The target is a bacterial flavoprotein domain-containing protein: MSKAVTPRWAWALTGSGHFFNECIELVRQLEHVDLFVSKAAGEVLRQYKQKLDLPKTARVYKDTAASSPQVGYFYHGVYHTLVVAPATSNIVAKFVYGISDNLASNVFAQAGKCRVPSIVFACDTAPELLTRSPDGMVKVFPRRIDLENTEKLKTFEATQVAESLSELKEFIARRRSDLKVA

The starting design is a 91-residue minibinder: GEPVPKFSEEESEELSEAINEALAAGADENSPAYRRVRRLLRNNPEILREFERLMREVRESPEKMIILLLPFVDYLGEVLGEPFIWVVGYN

A model of the two together, with the target as the first chain:
């Protein structure tokens, strides 16, 4: 009998100009998290000189080559929950239209097919946001299509959509309590 | 304690790709990818031994490849003192 696999958090990082460091800090507070770093998120890490500094219990996967083996851990019961945070308006659009052409969208699609609950932090929907750039903070506003896609995502089965950091924290805390996980 | 080998980001990507390719080649000891992993790990005999253990387990149970990989992933994190960064693809 092979060793039993205790289900873990899956966490997909996408490339956002805001809330990125805050989401990394939340990942650091979890035990047994598998982090999926999109190419765009990897660029944000490099651009802002941000280090992951994750607990030893973490695993890290990044999307750097088209020829690498497909990630199939969801099909083997490895994860109890998927968190996609921060989730850019671009990735939310891909989720809504069933496009699975990058690591984060592929992971979201697998979670859906395996009926693994998902928490998505739609980080671009506030009426006005300051977002970090290499040159300082800049003001941005959501497009109507971004808001529409976020509302459509809220209709997805087994999917919770947070639109603020405090909602994200609340959804994670509730999931931890329901599952009695760290 | 024992020295813990460190890999640069480029070395980690190369090692991860070679291991992935060795798995895709059926964990065959004679595959170019398997030989490449041996070469990349030549100065890390404990890691190499665990890699070869993984390859034997996969050859014996190819259908379990994905879940057999997970203990090796955890082993690397333990030995390095931080998560090893794996490269993966998507479909």
């Amino acid at each position: 009998m092979s060793k039993a696999v205790t289900p873990r958090w899956a966490w997909a990082l996408t490339g956002s100009g805001h809330f990125f460091n805050e989401c990394i800090e939340l990942v650091r507070q979890l035990e047994h998290v598998d982090l999926f770093v999109s190419k765009a998120a990897g660029e944000v890490l490099r651009q802002y000189k941000q280090k992951l500094d994750l607990p030893k219990t973490a695993r890290v996967y990044k999307d750097t080559a088209a020829s690498s083996p497909q990630v199939g851990y969801f099909y083997h019961g490895v994860y109890h929950t998927l968190v996609v945070a921060p989730a850019t308006s671009n990735i939310v659009a891909k989720f809504v239209y069933g496009i699975s052409d990058n690591l984060a969208s592929n992971v979201f699609a697998q979670a859906g097919k395996c009926r693994v609950p998902s928490i998505v932090f739609a980080c671009d929907t506030a009426p006005e946001l300051l977002t970090r750039s290499p040159d300082g903070m800049v003001k941005v506003f959501p497009r109507r299509i971004d808001l529409e896609n976020t509302e459509k995502l809220k209709t997805f089965e087994a999917t919770q959509v947070a639109e603020s950091l405090s909602e994200l924290k609340e959804f994670i805390a509730r999931r931890r309590s329901d599952l009695k996980v760290a | 304690g024992e020295p813990v080998p460190k890999f640069s980001e480029e070395e980690s990507e190369e090692l991860s790709e070679a291991i992935n390719e060795a798995l895709a080649a059926g964990a065959d000891e004679n595959s170019p990818a398997y030989r490449r992993v041996r070469r990349l790990l030549r100065n890390n005999p404990e890691i190499l031994r665990e890699f070869e253990r993984l390859m034997r387990e996969v050859r014996e149970s190819p259908e379990k490849m994905i879940i057999l990989l997970l203990p090796f992933v955890d082993y690397l994190g333990e030995v390095l003192g931080e998560p090893f960064i794996w490269v993966v693809g998507y479909n």

All structures here are models, and every effect on binding is an estimate that no experiment has checked.

The binder's strand, Trp86 to Val88, pairs with a target strand through backbone hydrogen bonds to Val60 and Lys62. The binder's tail follows, with Gly89 bonding to the backbone of target Ser68, Pro69 and Val71. From the binder's first helix, Glu9 and Glu13 form salt bridges with target Lys62, and Asn20 rests on target Pro69. Its fourth helix lays Ile66, Ile67, Leu70 and Val73 across target Arg59, Tyr73, His76 and Val78, while its Asp74 pairs with Arg59.

Each trial makes two replacements in the running best, which begins as this design.

Trial 1 combines Phe84→Ile and Tyr90→Trp, and predicted affinity falls sharply. Loop residue Phe84 only grazes target Val60, whereas Tyr90 lies against target Asp63, Asp101, Asn102 and Asn106 and hydrogen-bonds to the Asp101 backbone. Tryptophan may be too bulky there, but the variant has no reliable pose to inspect.

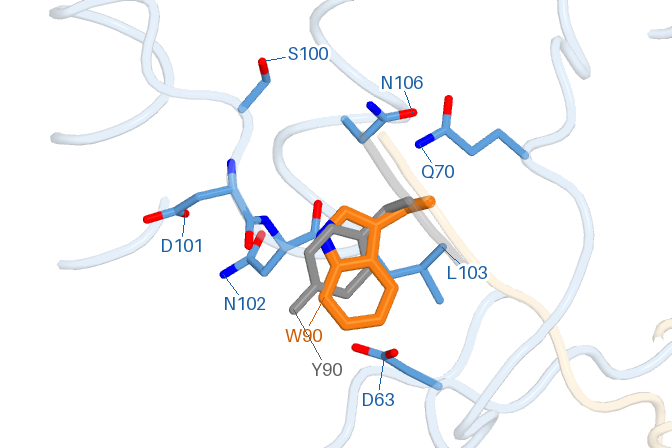
Tyr90→Trp near target Asp63, Asp101 and Asn102, with the old side chain gray, the new one orange and target residues blue. Only one of the repeated predictions is pictured each time, with dashes for its possible hydrogen bonds; the discussion ignores those that don't recur across predictions.

In trial 2, Glu78→Pro and Asn91→Gln give a large predicted loss. Glu78, in the fourth helix, only brushes target Lys56, and the terminal Asn91 hydrogen-bonds to target Gln70. The variant's placement is uncertain. Proline lacks the backbone NH that a helix needs, so it may disturb the fold.

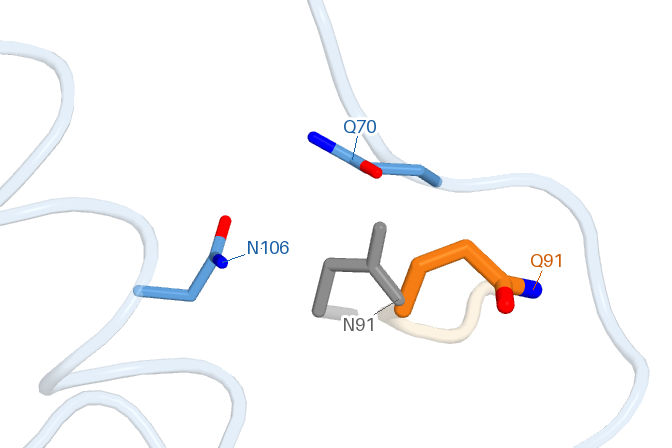
Asn91→Gln near target Gln70 and Asn106, with the variant overlaid on the earlier pose.

Trial 3, Pro83→Val with Tyr90→Arg, scores far below the running best. Pro83 sits against target Ala58 and Val60, in the loop leading to the binder's strand. No dependable pose emerges. Valine could loosen that loop, or the long, charged arginine could fit poorly in the tail.

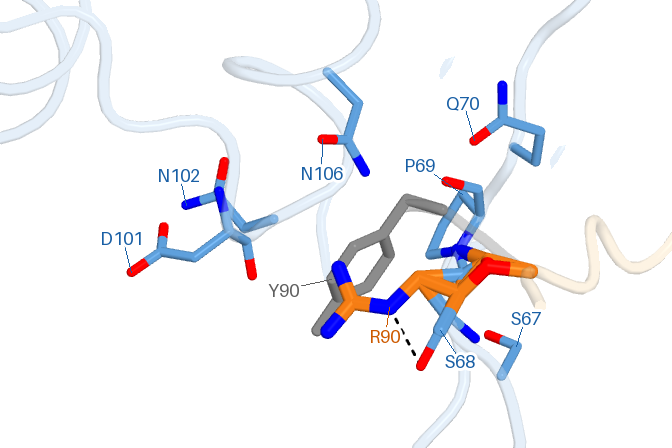
Tyr90→Arg near target Gln70, Asp101 and Asn102.

With Val73→Ala and Ile85→Phe in trial 4, the modelled interface deteriorates badly. Binder Val73 leans on target Arg59, and Ile85 on target Val60 and Lys62. Alanine offers less surface, and phenylalanine may crowd the strand pairing, though the pose is too uncertain to confirm either.

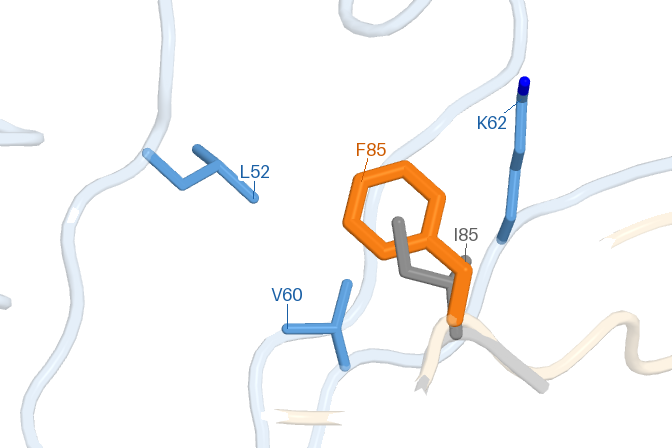
Ile85→Phe beside target Val60 and Lys62.

Trial 5 tries Asn20→Val and Leu70→Pro, which are predicted to weaken binding greatly. Val20 only skims target Pro69. Where Leu70 nestles among target Arg59, Tyr73 and Val78, proline hardly reaches the first two. The salt bridge from binder Glu9 and packing by Ile67 and Pro83 also suffer, suggesting wider disruption.

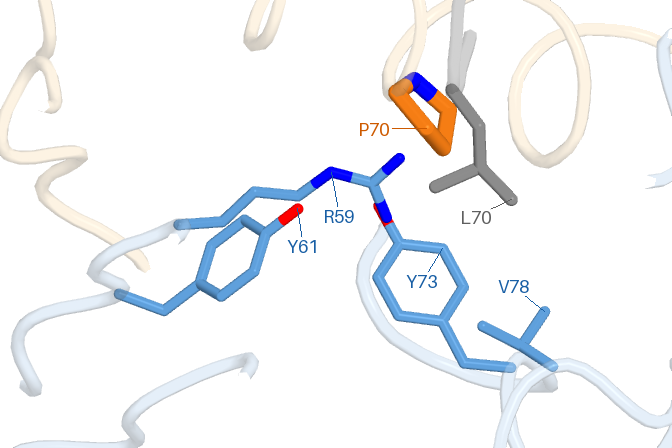
Leu70→Pro among target Arg59, Tyr73 and Val78.

Trial 6 pairs Leu70→Pro with Gly89→Ser, and predicted affinity falls steeply. Pro70 keeps only target Arg59, and Ser89 loses glycine's backbone hydrogen bonds, perhaps because they need a shape that glycine adopts more easily. Binder Glu17 picks up target Ala66, but Ile67, Val73 and Pro83 lose contacts.

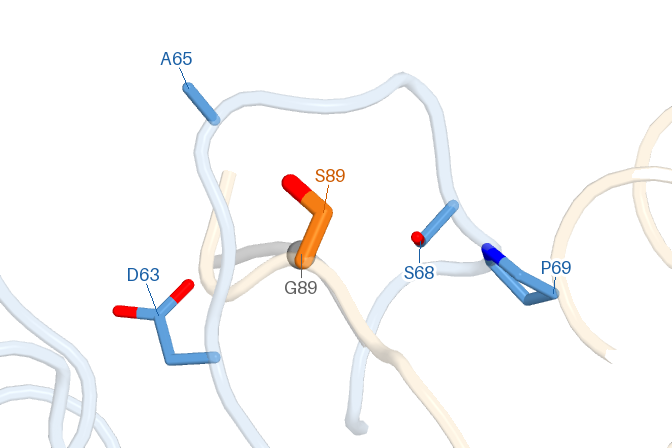
Gly89→Ser near target Asp63, Ser68 and Pro69.

Glu17→Asn and Val88→Gln, in trial 7, bring a predicted loss. Position 17, in the first helix, gives up faint contact with target Thr64 and Ser68. Gln88 keeps valine's backbone bond and its packing on target Tyr61 and Val71, but loses target Leu103, and binder Gly89 loses its bond to target Pro69. A polar amide probably suits this hydrophobic patch less well.

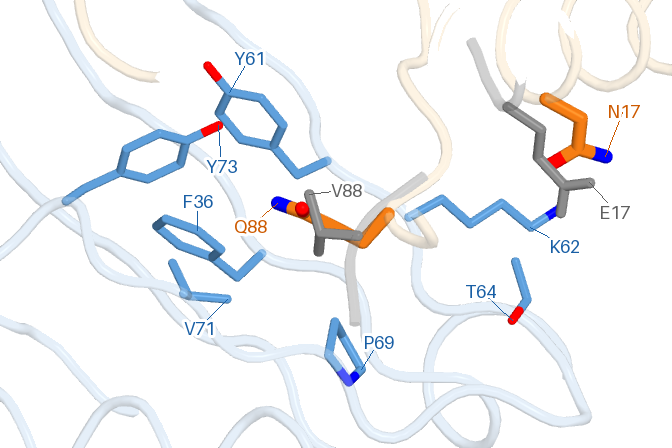
Val88→Gln and Glu17→Asn with target Tyr61, Lys62, Thr64 and Val71.

Trial 8, Glu13→Asp with Ile67→Pro, leaves predicted affinity essentially unchanged. The shorter acid still forms a salt bridge with target Lys62, and proline still rests on target His76. Both positions appear to have some latitude, but neither replacement is carried forward.

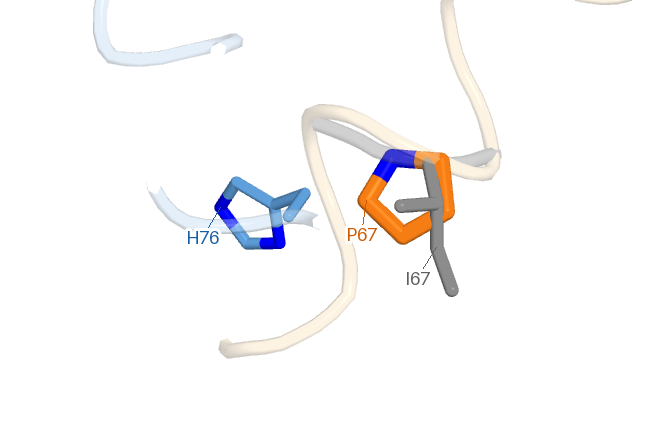
Ile67→Pro beside target His76.

In trial 9, Glu17→His and Pro83→Met score far below the running best. The variant cannot be placed with confidence. Since Glu17 makes little contact, one plausible cause is the exchange of a rigid proline for a flexible methionine beside target Ala58 and Val60.

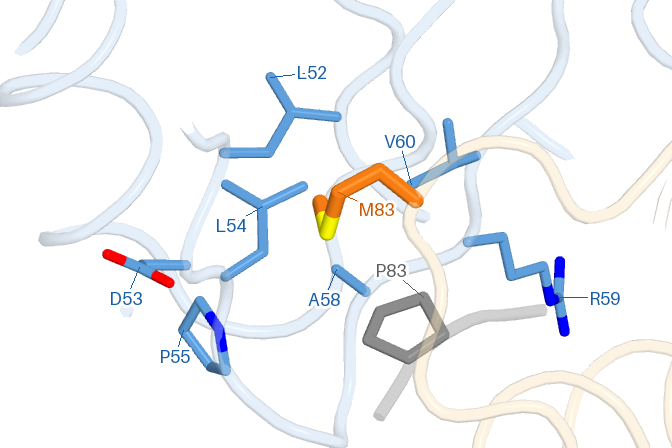
Pro83→Met near target Ala58 and Val60, with the variant superposed on the earlier pose.

Trial 10 introduces Ile66→Val and Pro83→Glu, for a large predicted loss. Valine shortens a side chain that rests on target Tyr73 and His76, while glutamate puts a charge at a nonpolar contact. With no trustworthy pose, their shares of the loss are unclear.

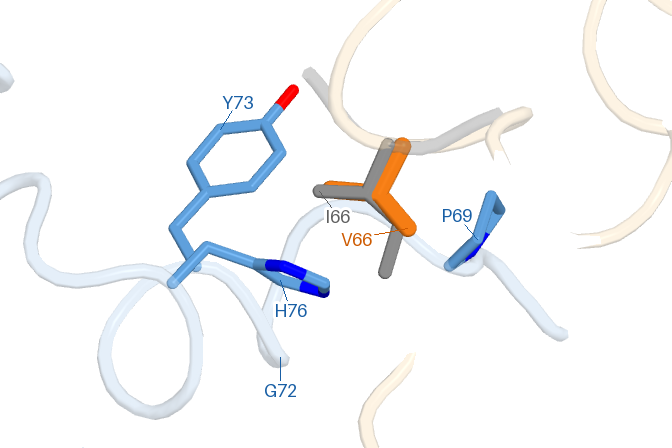
Ile66→Val beside target Tyr73 and His76.

Ile66→Lys and Leu70→Lys make up trial 11, and the modelled interface deteriorates severely. The pose is again unresolved. Both original residues cover target Tyr73, so lysines would bring charge onto a hydrophobic face, with possible repulsion from target Arg59.

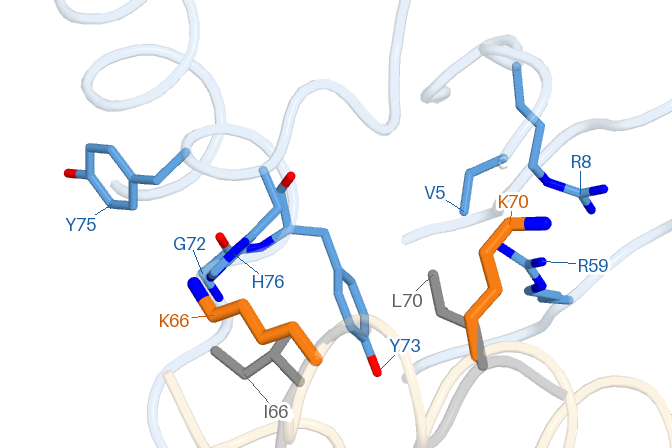
Ile66→Lys and Leu70→Lys near target Arg59, Tyr73 and His76, with the variant overlaid on the earlier pose.

Trial 12, Val88→Arg with Gly89→Ser, is predicted to weaken binding. Arg88 keeps the backbone bond to target Lys62 but none of valine's packing, and Ser89 makes no stable contact. The binder shifts, losing contacts from Glu9, Asn20 and Tyr90. Backbone pairing alone seems insufficient to hold it in place.

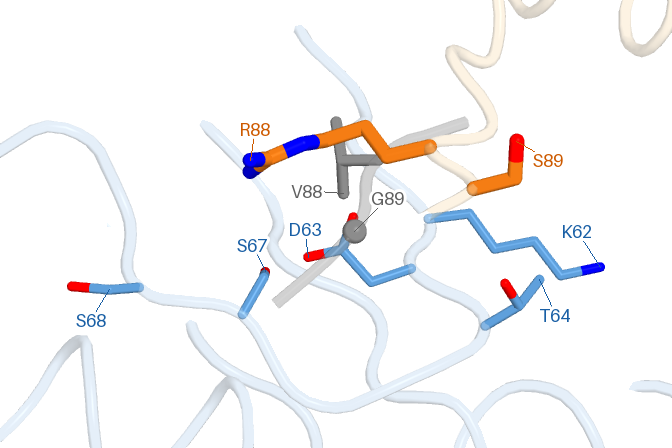
Val88→Arg and Gly89→Ser near target Lys62, Thr64 and Ser68, with the old binder superposed on the new pose.

In trial 13, Ala24→Leu and Tyr90→Gln raise predicted affinity. Ala24, in the first helix, has no lasting contact, but leucine reaches the target's Ser67, Ser68 and Pro69. Binder Leu23 and Met65 join it on Pro69, and Asn20 gains target Ser68. Gln90 touches the target only lightly, and binder Leu70, Pro83 and Val87 each lose some packing. The nonpolar cluster around Pro69 may outweigh these losses, though neither replacement is tested alone. Both are carried into the new running best.

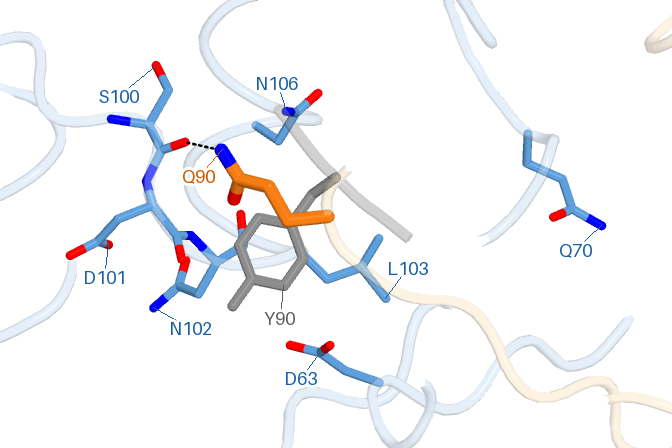
Tyr90→Gln near target Asp63, Asp101, Asn102 and Asn106.

Trial 14 applies Leu24→Tyr and Phe84→Asp, and predicted affinity falls a long way. No credible pose is found. Tyrosine may overfill the space that leucine occupies against target Ser67 to Pro69. Phe84 hardly meets the target, so any role it has may lie in the binder's own fold.

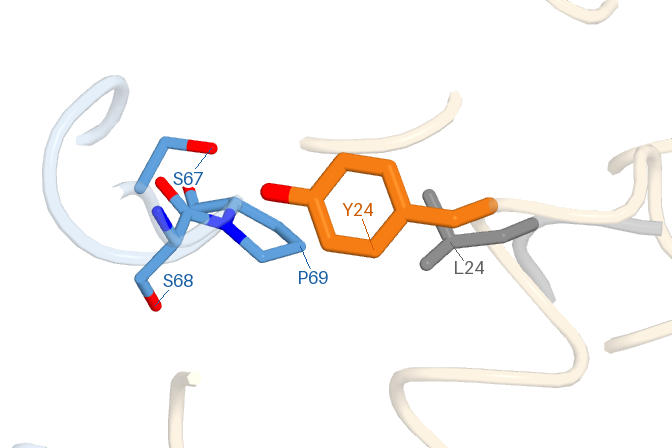
Leu24→Tyr beside target Ser67, Ser68 and Pro69.

Leu70→Arg and Pro83→Phe, in trial 15, give a heavy predicted loss. The variant has no well-defined position. Arginine would set a positive charge where leucine meets target Arg59 and Val78, and phenylalanine would replace the compact proline against target Ala58.

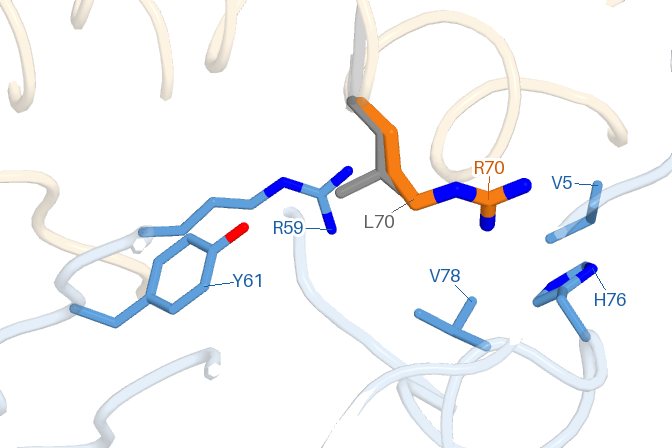
Leu70→Arg near target Arg59 and Val78, with the variant laid over the earlier pose.

Trial 16, Glu9→Val with Leu69→Phe, scores well below the running best. Valine cannot form the salt bridge with target Lys62. In the fourth helix, Phe69 reaches target Gln70 where leucine has no steady partner, and binder Val87 regains target Thr64. However, binder Asn20 and Leu24 both lose target Ser68, so the added bulk may displace the first helix.

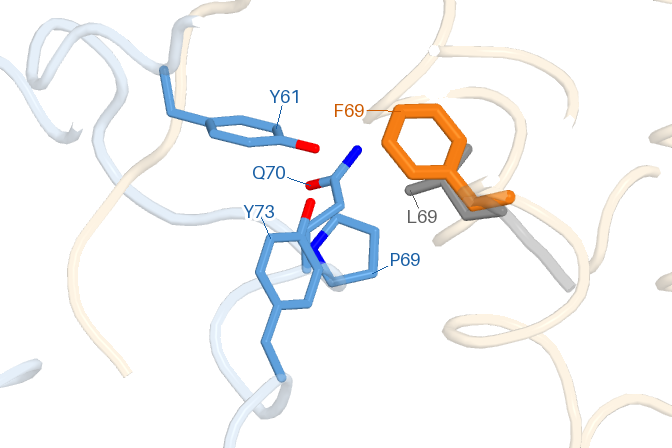
Leu69→Phe among target Tyr61, Pro69, Gln70 and Tyr73.

With Ile67→Arg and Val73→Glu in trial 17, the modelled interface improves. Position 67 trades target His76 for a hydrogen bond to the target's Lys3 backbone and packing on its Val5. Glu73 leaves target Arg59 and hydrogen-bonds to target Tyr61, Gln70 and Tyr73, whose hydroxyl and amide groups suit a carboxylate. Binder Asn20 also bonds to Gln70, and Ile66 and Leu69 settle on target Pro69, although Leu23, Leu70 and Val87 each lose a contact. The credit cannot be divided, and both replacements enter the running best.

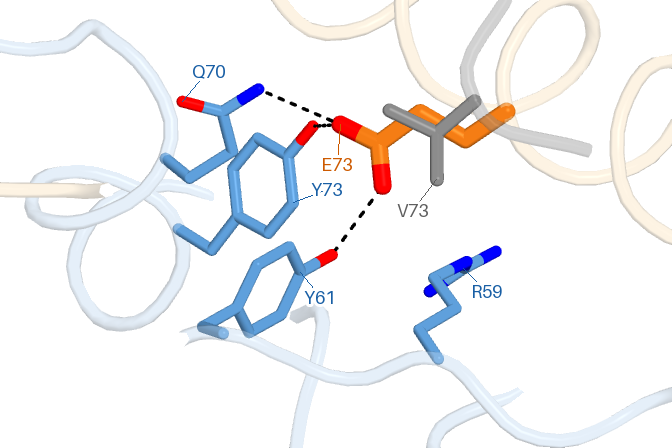
Val73→Glu among target Arg59, Tyr61, Gln70 and Tyr73.

Trial 18 combines Asp74→Tyr and Phe84→Ile, and is predicted to weaken binding substantially. Tyr74 hydrogen-bonds to target Arg8 and lies against Arg8 and Arg59, but gives up aspartate's salt bridge. Ile84, like phenylalanine, only grazes target Val60. Binder Glu13 regains its salt bridge, while Glu78 loses one with target Lys56 and Pro83 loses target Leu54. The lost charge pairs probably matter, though the loop may also be disturbed.

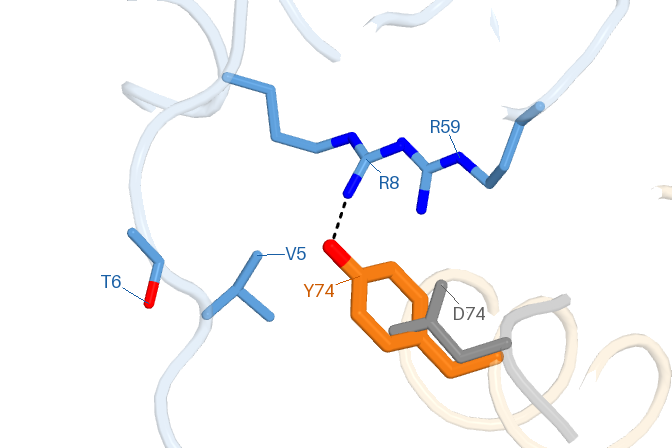
Asp74→Tyr near target Arg8 and Arg59.

The best design overall is that of trial 17, carrying Ala24→Leu, Ile67→Arg, Val73→Glu and Tyr90→Gln. It scores far above the start, with a confidently modelled interface.

Its sequence is: GEPVPKFSEEESEELSEAINEALLAGADENSPAYRRVRRLLRNNPEILREFERLMREVRESPEKMIRLLLPFEDYLGEVLGEPFIWVVGQN

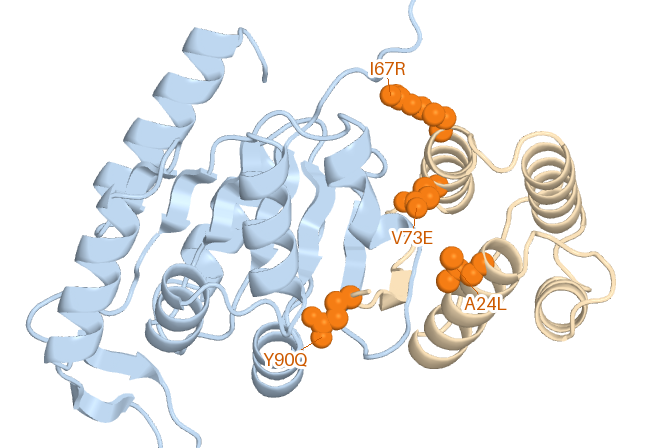
The final complex, with the target pale blue, the binder pale orange and side chains that differ from the start as orange spheres.

For this target, the predictions favor a binder strand paired with the target's Val60 to Thr64, with a compact hydrophobic residue at binder position 88 and glycine at 89. They favor aliphatic side chains at binder positions 24, 66 and 70, covering target Pro69, Tyr73 and Val78, and proline at 83. Around that core, they favor acids at binder positions 9, 74 and 78, facing target Lys62, Arg59 and Lys56. The best model also has glutamate at 73 bonding to the target's tyrosines, arginine at 67 reaching its N-terminal segment, and glutamine in place of a ring at 90.

Because replacements come in pairs, the cautions are inferences. The predictions disfavor proline or positive charge at binder position 70, polar residues at 88, serine at 89, replacing Pro83 or Phe84, and aromatic bulk at 24, 69, 74 or 85.